# Designing a minibinder against interferon phi 2

The target is interferon phi 2 from Lepisosteus oculatus.

Target sequence: MALEGSLWLCVVFCLSQAWAMPTRCAFREHLIEVSLNLLKDMGDGFPKECLSDNVVIAFPAEAYEFADDTQETQKEDFEIAIYKTLNSTDALFENEGRPTSWGQRAVDEFQNLVFRQVQDFNTCVPGIREDVETTGNSSAAYRITLLKTYFQKMENVLQEKNYSSCAWEIIRKELLGILQVILDKNAEIVVRA

Starting binder sequence: MTQDEIYQSVLRKLRKHGIKNPSIEDYFKFADEFYEENKDDFDLDEAYETLEDFKEAVKAYFA

The predicted pose of the binder on its target:
């Protein structure tokens, strides 16, 4: 084999091997599904004693909507919304007061898996963190604003209820809904593609 | 030892230390820790090559 004639191919092959840290880009439906299951498994159903504490938070469904046409920009905007969701979830779990009744192993694995997904986006989509943090960037700005508002409302629920177990069960219920919507909307995008 | 095993260990350490925007040095430090902590469980030459391959992959991300 002419290795000199293959030197450029070796460089290209070695650069493509730079993606040997886990898998190709970025959003992976399976990881969302495992995250959802871990979130379910860490605790029981919404506790009856928390019903009087429950708060209605406007659900940001429009952040995940895929327009009637399948423009490439809207697919990228959907992935940005997923990134914002995961990054905000990671930040939200830095708060104190999580129920001691939650399975600690499931909580730890959930946090690790969310963190992994955020890092996968950061390494796979250069500049995505800066794009989301500046808020003024591009076609995704509306989705980012909706999600920022939504997660701020969840943070407010924790603060106003003094990081109680019931406040955390409200958060868990909201996150279960969000992850399910992402899975449902992703299935729609795959069919359209 | 696989690159994915190194990556998983690095991610756990990054999270436990609260590092949200890791530098290339953060990746290398925690990859070295995993290698030193676990090298006795693997073929040493293969483990070292896997560590170096992981570091090259990290360099590409920061390029």
């Amino acid at each position: 084999m002419a290795l000199e004639g293959s030197l450029w191919l070796c460089v290209v092959f070695c650069l493509s091997q730079a993606w040997a840290m886990p898998t190709r880009c970025a959003f992976r439906e399976h990881l969302i599904e495992v995250s959802l299951n871990l979130l379910k498994d860490m605790g029981d159903g919404f506790p009856k004693e928390c019903l009087s504490d429950n708060v209605v938070i406007a659900f940001p469904a429009e952040a995940y909507e895929f327009a009637d046409d399948t423009q490439e920009t809207q697919k990228e905007d959907f992935e940005i919304a997923i990134y914002k969701t995961l990054n905000s979830t990671d930040a939200l779990f830095e708060n104190e007061g999580r129920p001691t009744s939650w399975g600690q192993r499931a909580v730890d694995e959930f946090q690790n898996l969310v963190f992994r997904q955020v890092q996968d986006f950061n390494t796979c989509v250069p500049g995505i963190r800066e794009d989301v943090e500046t808020t003024g960037n591009s076609s995704a700005a509306y989705r980012i604003t909706l999600l920022k508002t939504y997660f701020q409302k969840m943070e407010n629920v924790l603060q106003e209820k003094n990081y109680s177990s019931c406040a955390w069960e409200i958060i868990r219920k909201e996150l279960l809904g969000i992850l399910q919507v992402i899975l449902d909307k992703n299935a729609e995008i795959v069919v359209r593609a | 030892m696989t690159q994915d095993e190194i990556y998983q260990s690095v991610l756990r350490k990054l999270r436990k230390h609260g590092i949200k925007n890791p530098s290339i040095e953060d990746y290398f430090k925690f990859a070295d820790e995993f290698y030193e902590e676990n090298k006795d469980d693997f073929d040493l030459d293969e483990a070292y090559e896997t560590l170096e391959d992981f570091k090259e992959a990290v360099k590409a991300y920061f390029a």

Every structure and binding outcome described here is a computational prediction, not a measurement.

## Trial 1: Y61K

Problem: Y61, in the binder's third helix, rests against target M21 and T123. Does Y61K render the binder less effective?

Solution: No, it is predicted to be more effective. K61 still touches M21 and now hydrogen-bonds to T123. Lysine probably suits this spot because it offers both a hydrocarbon stem and a polar tip. Y61K joins the parent sequence, the running best on which each trial builds.

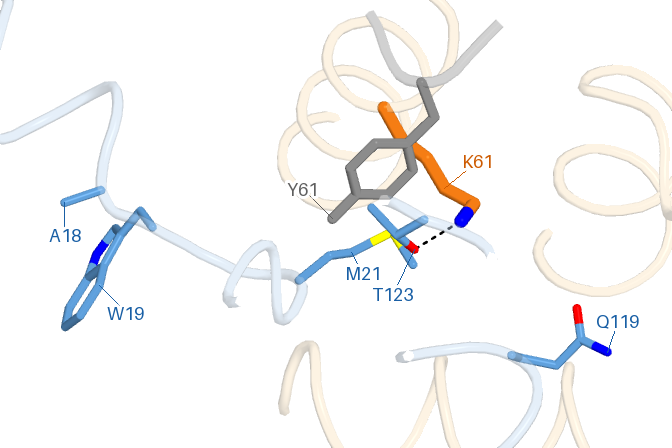
Y61K, with the old side chain in gray, the new in orange, and target residues, including M21 and T123, in blue. In every panel, a dashed line is a polar contact in that particular model; some don't hold up in repeat predictions, and the text doesn't count them.

## Trial 2: K20E

Problem: Binder loop residue K20 forms salt bridges with target D90 and E94 and a backbone hydrogen bond with Q119. Does K20E weaken binding?

Solution: Yes, predicted binding is far weaker, and no reliable bound arrangement emerges. The likely cause is that glutamate brings a negative charge to an acidic patch, turning attraction into repulsion. K20 stays.

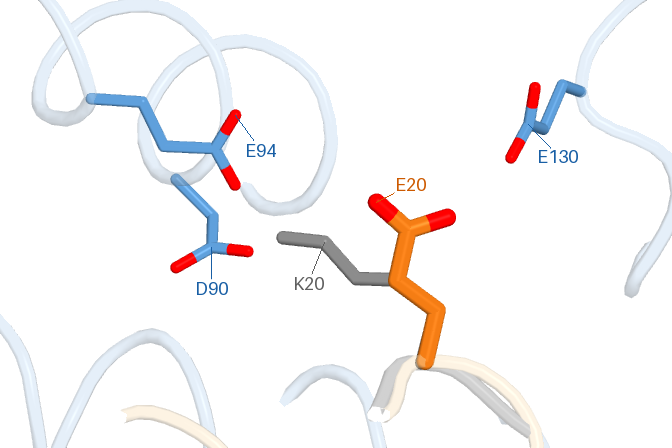
K20E overlaid on the parent's pose, near target D90, E94 and E130.

## Trial 3: A57K

Problem: A57, in binder helix 3, only grazes target W19 and M21. Is A57K likely to hurt the interaction?

Solution: No, the modelled interaction stays about the same. K57 lies against target W19 and hydrogen-bonds to the backbone of Q17, but the cost of ordering a flexible side chain may offset these gains. The substitution is not kept.

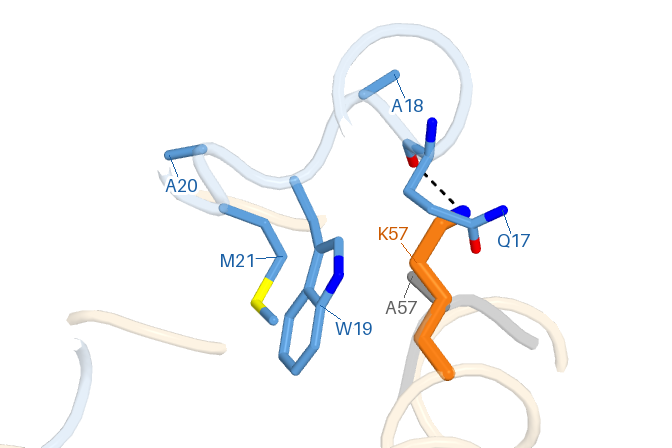
A57K beside target Q17, W19 and M21.

## Trial 4: Y7E

Problem: Y7, in binder helix 1, contacts target M21 and R116 and hydrogen-bonds to D120. Is binding impaired by Y7E?

Solution: Not at all; it is predicted to be greatly enhanced. E7 forms a salt bridge with R116, and the binder shifts. Binder L11 trades target Q119 for N112, binder R12 moves its packing from target N112 to D108, and binder K20 gains a backbone hydrogen bond to target R129. Binder D4 loses its own salt bridge to R116.

Glutamate may be a better-placed partner for that arginine, though the repositioning could also contribute. Y7E enters the parent sequence.

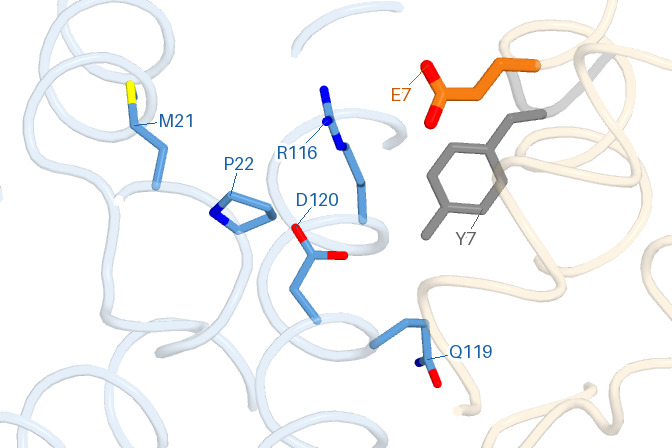
Y7E with target M21, R116 and D120.

## Trial 5: E56A and K59E

Problem: Neither E56 nor K59, in binder helix 3, holds a lasting contact with the target. Will the target be bound less tightly after E56A and K59E?

Solution: No, about equally tightly in the prediction. The replacements do not engage the target either, which probably explains the result. Neither is kept.

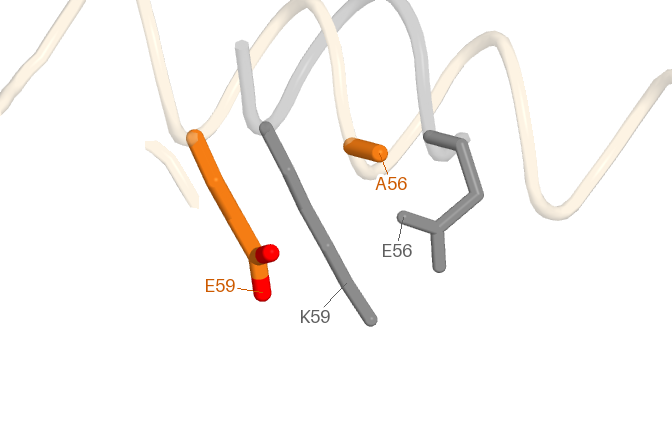
E56A and K59E, with no target residue close enough to draw.

## Trial 6: P22A and F34Y

Problem: Binder loop residue P22 leans on target Q119, while F34, in binder helix 2, has no steady partner on the target. Do P22A and F34Y render the binder less effective?

Solution: Yes, it is predicted to be far less effective, with no dependable placement on the target. Alanine might loosen the loop, or tyrosine's hydroxyl might disturb the binder's fold; this trial cannot separate the two. The parent sequence stands.

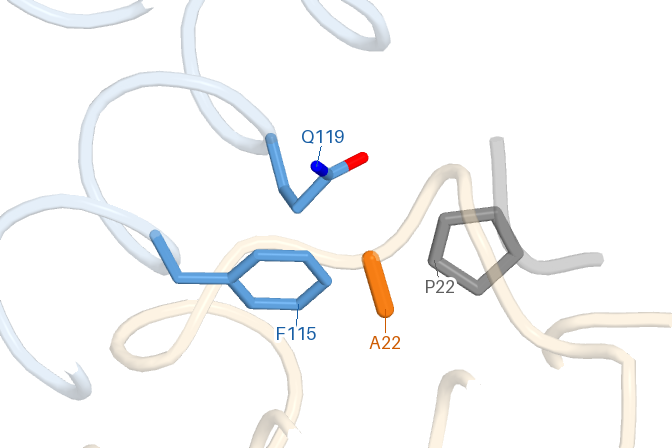
P22A overlaid on the parent's pose, near target F115 and Q119.

## Trial 7: L44P

Problem: L44, in binder helix 3, lies away from the target. Does L44P weaken binding?

Solution: No, computed binding looks unaffected, and P44 also stays clear of the target. Proline often disrupts helices, but any local distortion apparently spares the interface. It is not adopted.

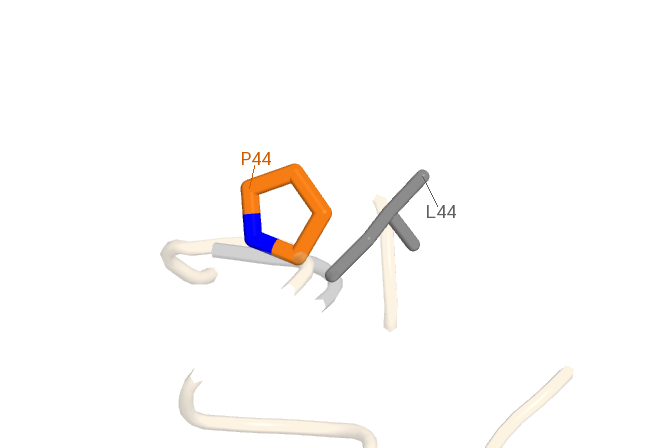
L44P, with no target residue in drawing range.

## Trial 8: Y48K

Problem: Y48, also in binder helix 3, makes no persistent target contact. Would you expect Y48K to hurt the interaction?

Solution: No, the predicted interaction hardly changes, presumably because the new charge finds no partner on the target. Y48 remains.

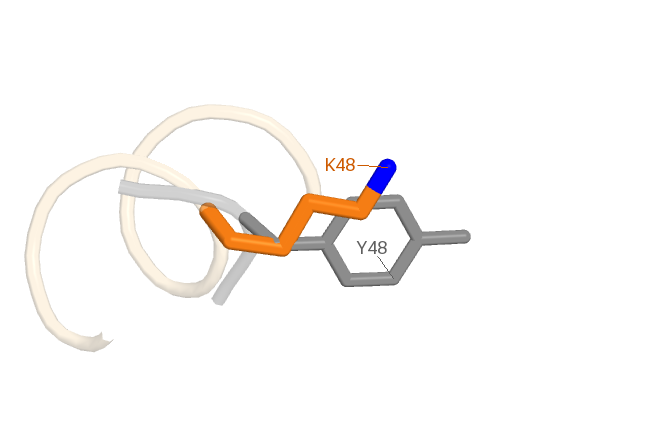
Y48K, with no target residue near enough to show.

## Trial 9: L11I

Problem: L11, in binder helix 1, nestles among target N112, F115 and R116. Is binding impaired by L11I?

Solution: Yes, severely, according to the prediction. I11 touches the same residues, but binder Q8 and R15 lose hydrogen bonds to N112, while R15 gains one to the backbone of target D108. Isoleucine branches nearer the backbone than leucine, and that shape may unsettle the neighbouring polar contacts. L11 is retained.

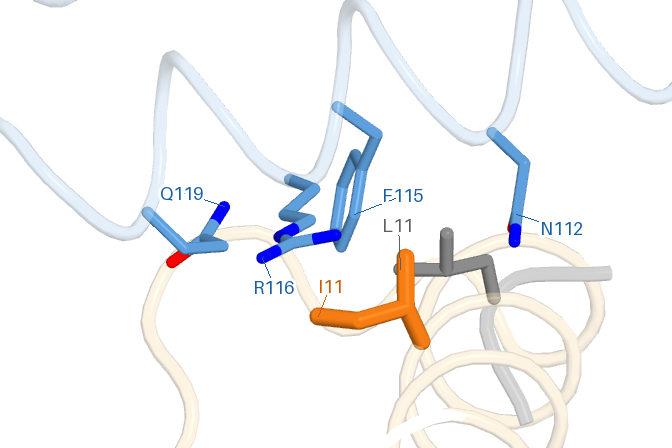
L11I among target N112, F115 and R116.

## Trial 10: R15Q

Problem: R15, in binder helix 1, forms a salt bridge with target D108, hydrogen-bonds to N112, and lies along Q111, N112 and F115. Will the target be bound less tightly after R15Q?

Solution: Yes, far less tightly in the model, which settles on no convincing complex. Glutamine can hydrogen-bond, but it lacks the charge and reach that probably let arginine tie these residues together. The parent sequence keeps R15.

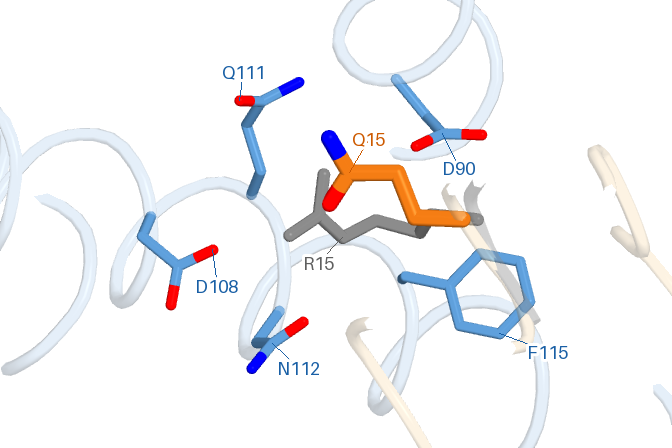
R15Q overlaid on the parent's pose, near target D108, Q111, N112 and F115.

## Trial 11: L11M

Problem: Return to binder L11, set against target N112, F115 and R116. Does L11M render the binder less effective?

Solution: Yes, it is predicted to be less effective, though the loss is smaller than with isoleucine. M11 has the same partners, so the contacts alone do not explain the result. Together, the two substitutions suggest that leucine's particular shape matters. L11 stays.

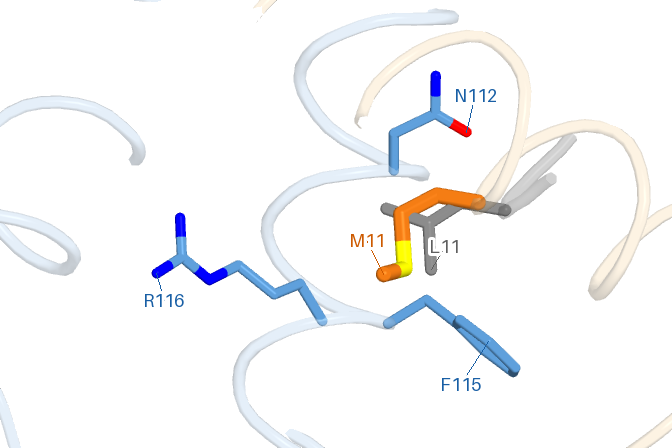
L11M against target N112, F115 and R116.

## Trial 12: D53E

Problem: D53, in binder helix 3, has no stable contact with the target. Does D53E weaken binding?

Solution: No, modelled binding looks unaffected. E53 keeps the charge and still does not engage the target, so the extra length probably matters little. It is not carried forward.

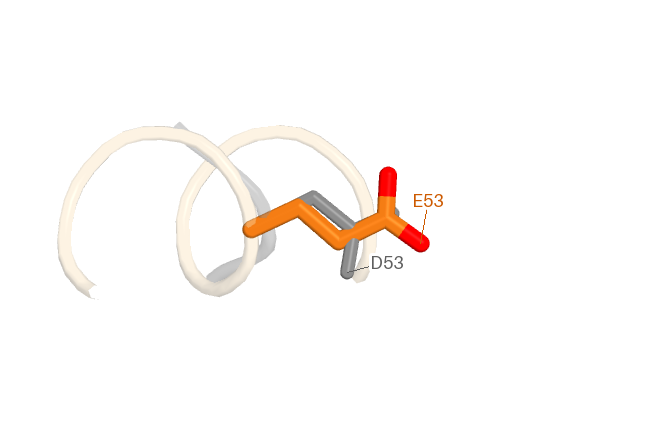
D53E, with no target residue close enough to appear.

## Trial 13: R12H and L14F

Problem: In binder helix 1, R12 packs against target D108, forms a salt bridge with it, and has a backbone hydrogen bond with N112. Binder L14 touches target F115. Are R12H and L14F likely to hurt the interaction?

Solution: Yes, they are expected to hurt it badly. H12 keeps the backbone bond but offers D108 a hydrogen bond in place of the salt bridge. F14 still meets F115, and binder K20 loses its salt bridge to target D90. Lost charge at position 12, added bulk at 14, or both could be responsible. Neither substitution is kept.

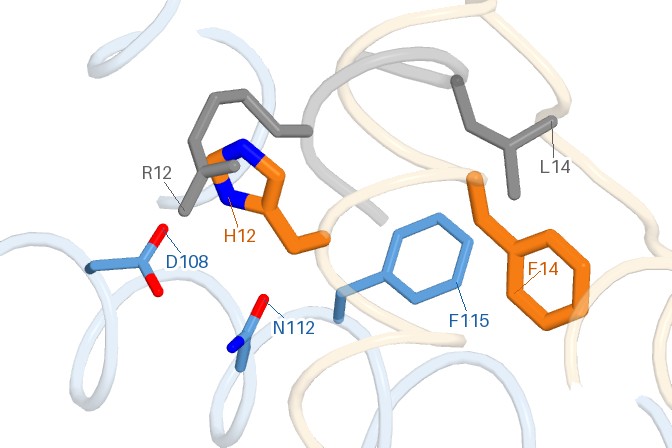
R12H and L14F with target D108, N112 and F115.

## Trial 14: E7K and P22G

Problem: Binder E7 pairs with target R116, and binder P22 rests on target Q119. Is binding impaired by E7K and P22G?

Solution: Yes, predicted binding is greatly impaired, and the binder's position becomes uncertain. Lysine may repel R116, and glycine may make the loop too mobile, but their effects are not isolated. The parent sequence is unchanged.

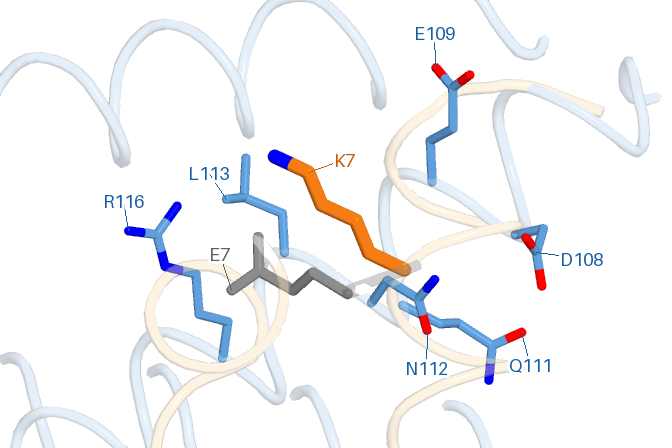
E7K overlaid on the parent's pose, with target residues including N112 and R116.

## Trial 15: F62W

Problem: F62, near the end of binder helix 3, sits against target T123. Will the target be bound less tightly after F62W?

Solution: Yes, the prediction is for much looser binding. W62 holds no steady target contact, perhaps because its larger ring cannot fit where phenylalanine does. F62 is retained.

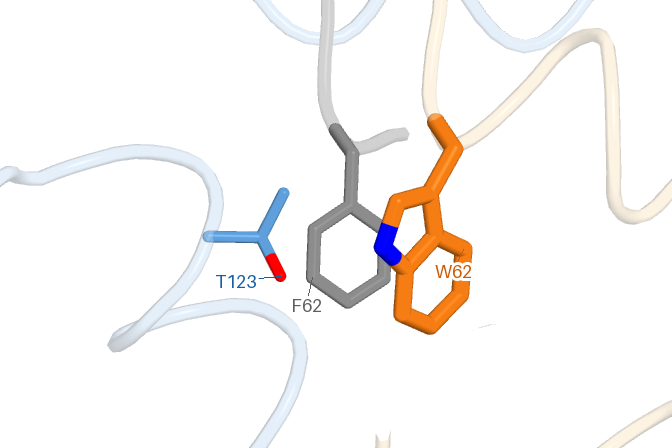
F62W near target T123.

## Trial 16: L14M and P22A

Problem: Binder L14 contacts target F115, and binder P22 contacts target Q119. Do L14M and P22A render the binder less effective?

Solution: No, it is predicted to be more effective. M14 stays against F115, and A22 makes a backbone hydrogen bond to Q119. Binder K20 loses its salt bridge to target D90, exchanges its backbone bond with R129 for packing, and gains a backbone bond to target N122. Binder N21 now touches N122 too.

The loop seems to settle differently, perhaps helped by methionine's flexibility, but neither substitution earns the credit alone. Alanine's acceptability here casts suspicion on F34Y in trial 6, without proving it responsible. Both L14M and P22A join the parent sequence.

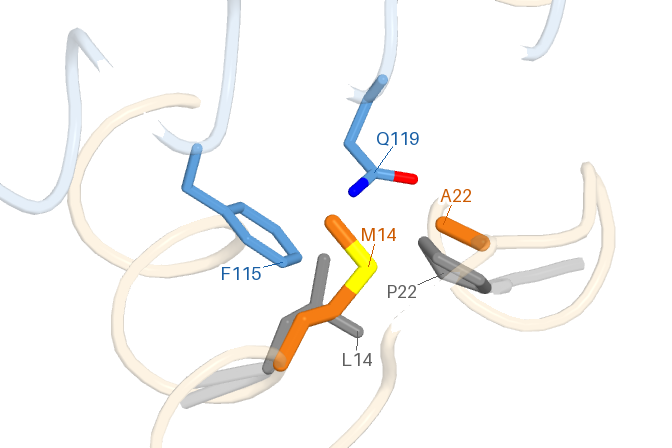
L14M and P22A with target F115 and Q119.

## Trial 17: A22I

Problem: Binder loop residue A22 has a backbone hydrogen bond with target Q119. Does A22I weaken binding?

Solution: Yes, computed binding falls sharply, and no trustworthy bound structure is found. Bulky, branched isoleucine may keep the loop from approaching Q119. A22 stays.

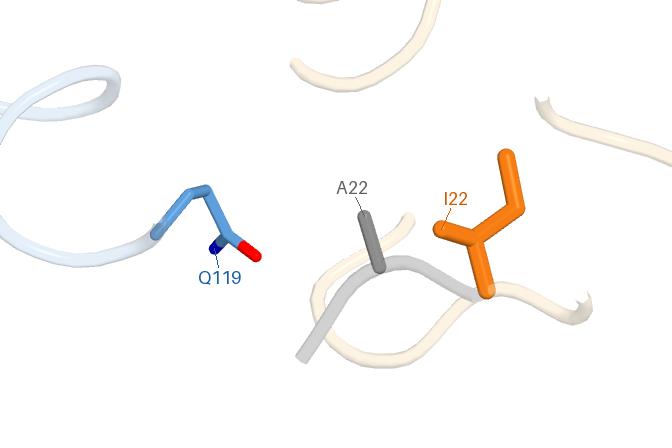
A22I overlaid on the parent's pose, near target Q119.

## The resulting design

The best design carries Y7E, L14M, P22A and Y61K. It is predicted to bind far better than the starting binder, and its interface is modelled with confidence.

Final binder sequence: MTQDEIEQSVLRKMRKHGIKNASIEDYFKFADEFYEENKDDFDLDEAYETLEDFKEAVKAKFA

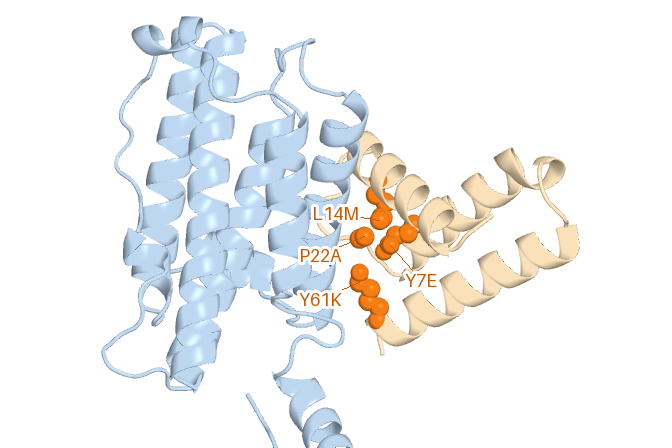
The whole final complex, with the target pale blue, the binder pale orange, and side chains that differ from the start as orange spheres.

## What does this target want from a binder?

Along binder helix 1, the predictions favor complementary charges around a hydrophobic centre. Glutamate at 7 meets target R116, arginines at 12 and 15 meet target D108, and binder Q8 and R15 hydrogen-bond to target N112. Leucine at 11 and methionine at 14 cover target F115, with leucine preferred at 11 over isoleucine or methionine.

In the loop, they favor lysine at 20, facing target E94, and a small alanine at 22, at least alongside M14. In helix 3, they favor lysine at 61, which ends up paired with target D120, and phenylalanine at 62; both touch target T123. The substitutions tried elsewhere in that helix make little predicted difference.

The predictions argue against an acid at 20, glutamine at 15, and bulkier side chains such as isoleucine at 22 or tryptophan at 62. They also disfavor R12H with L14F, E7K with P22G, and P22A with F34Y, though those warnings apply to the pairs.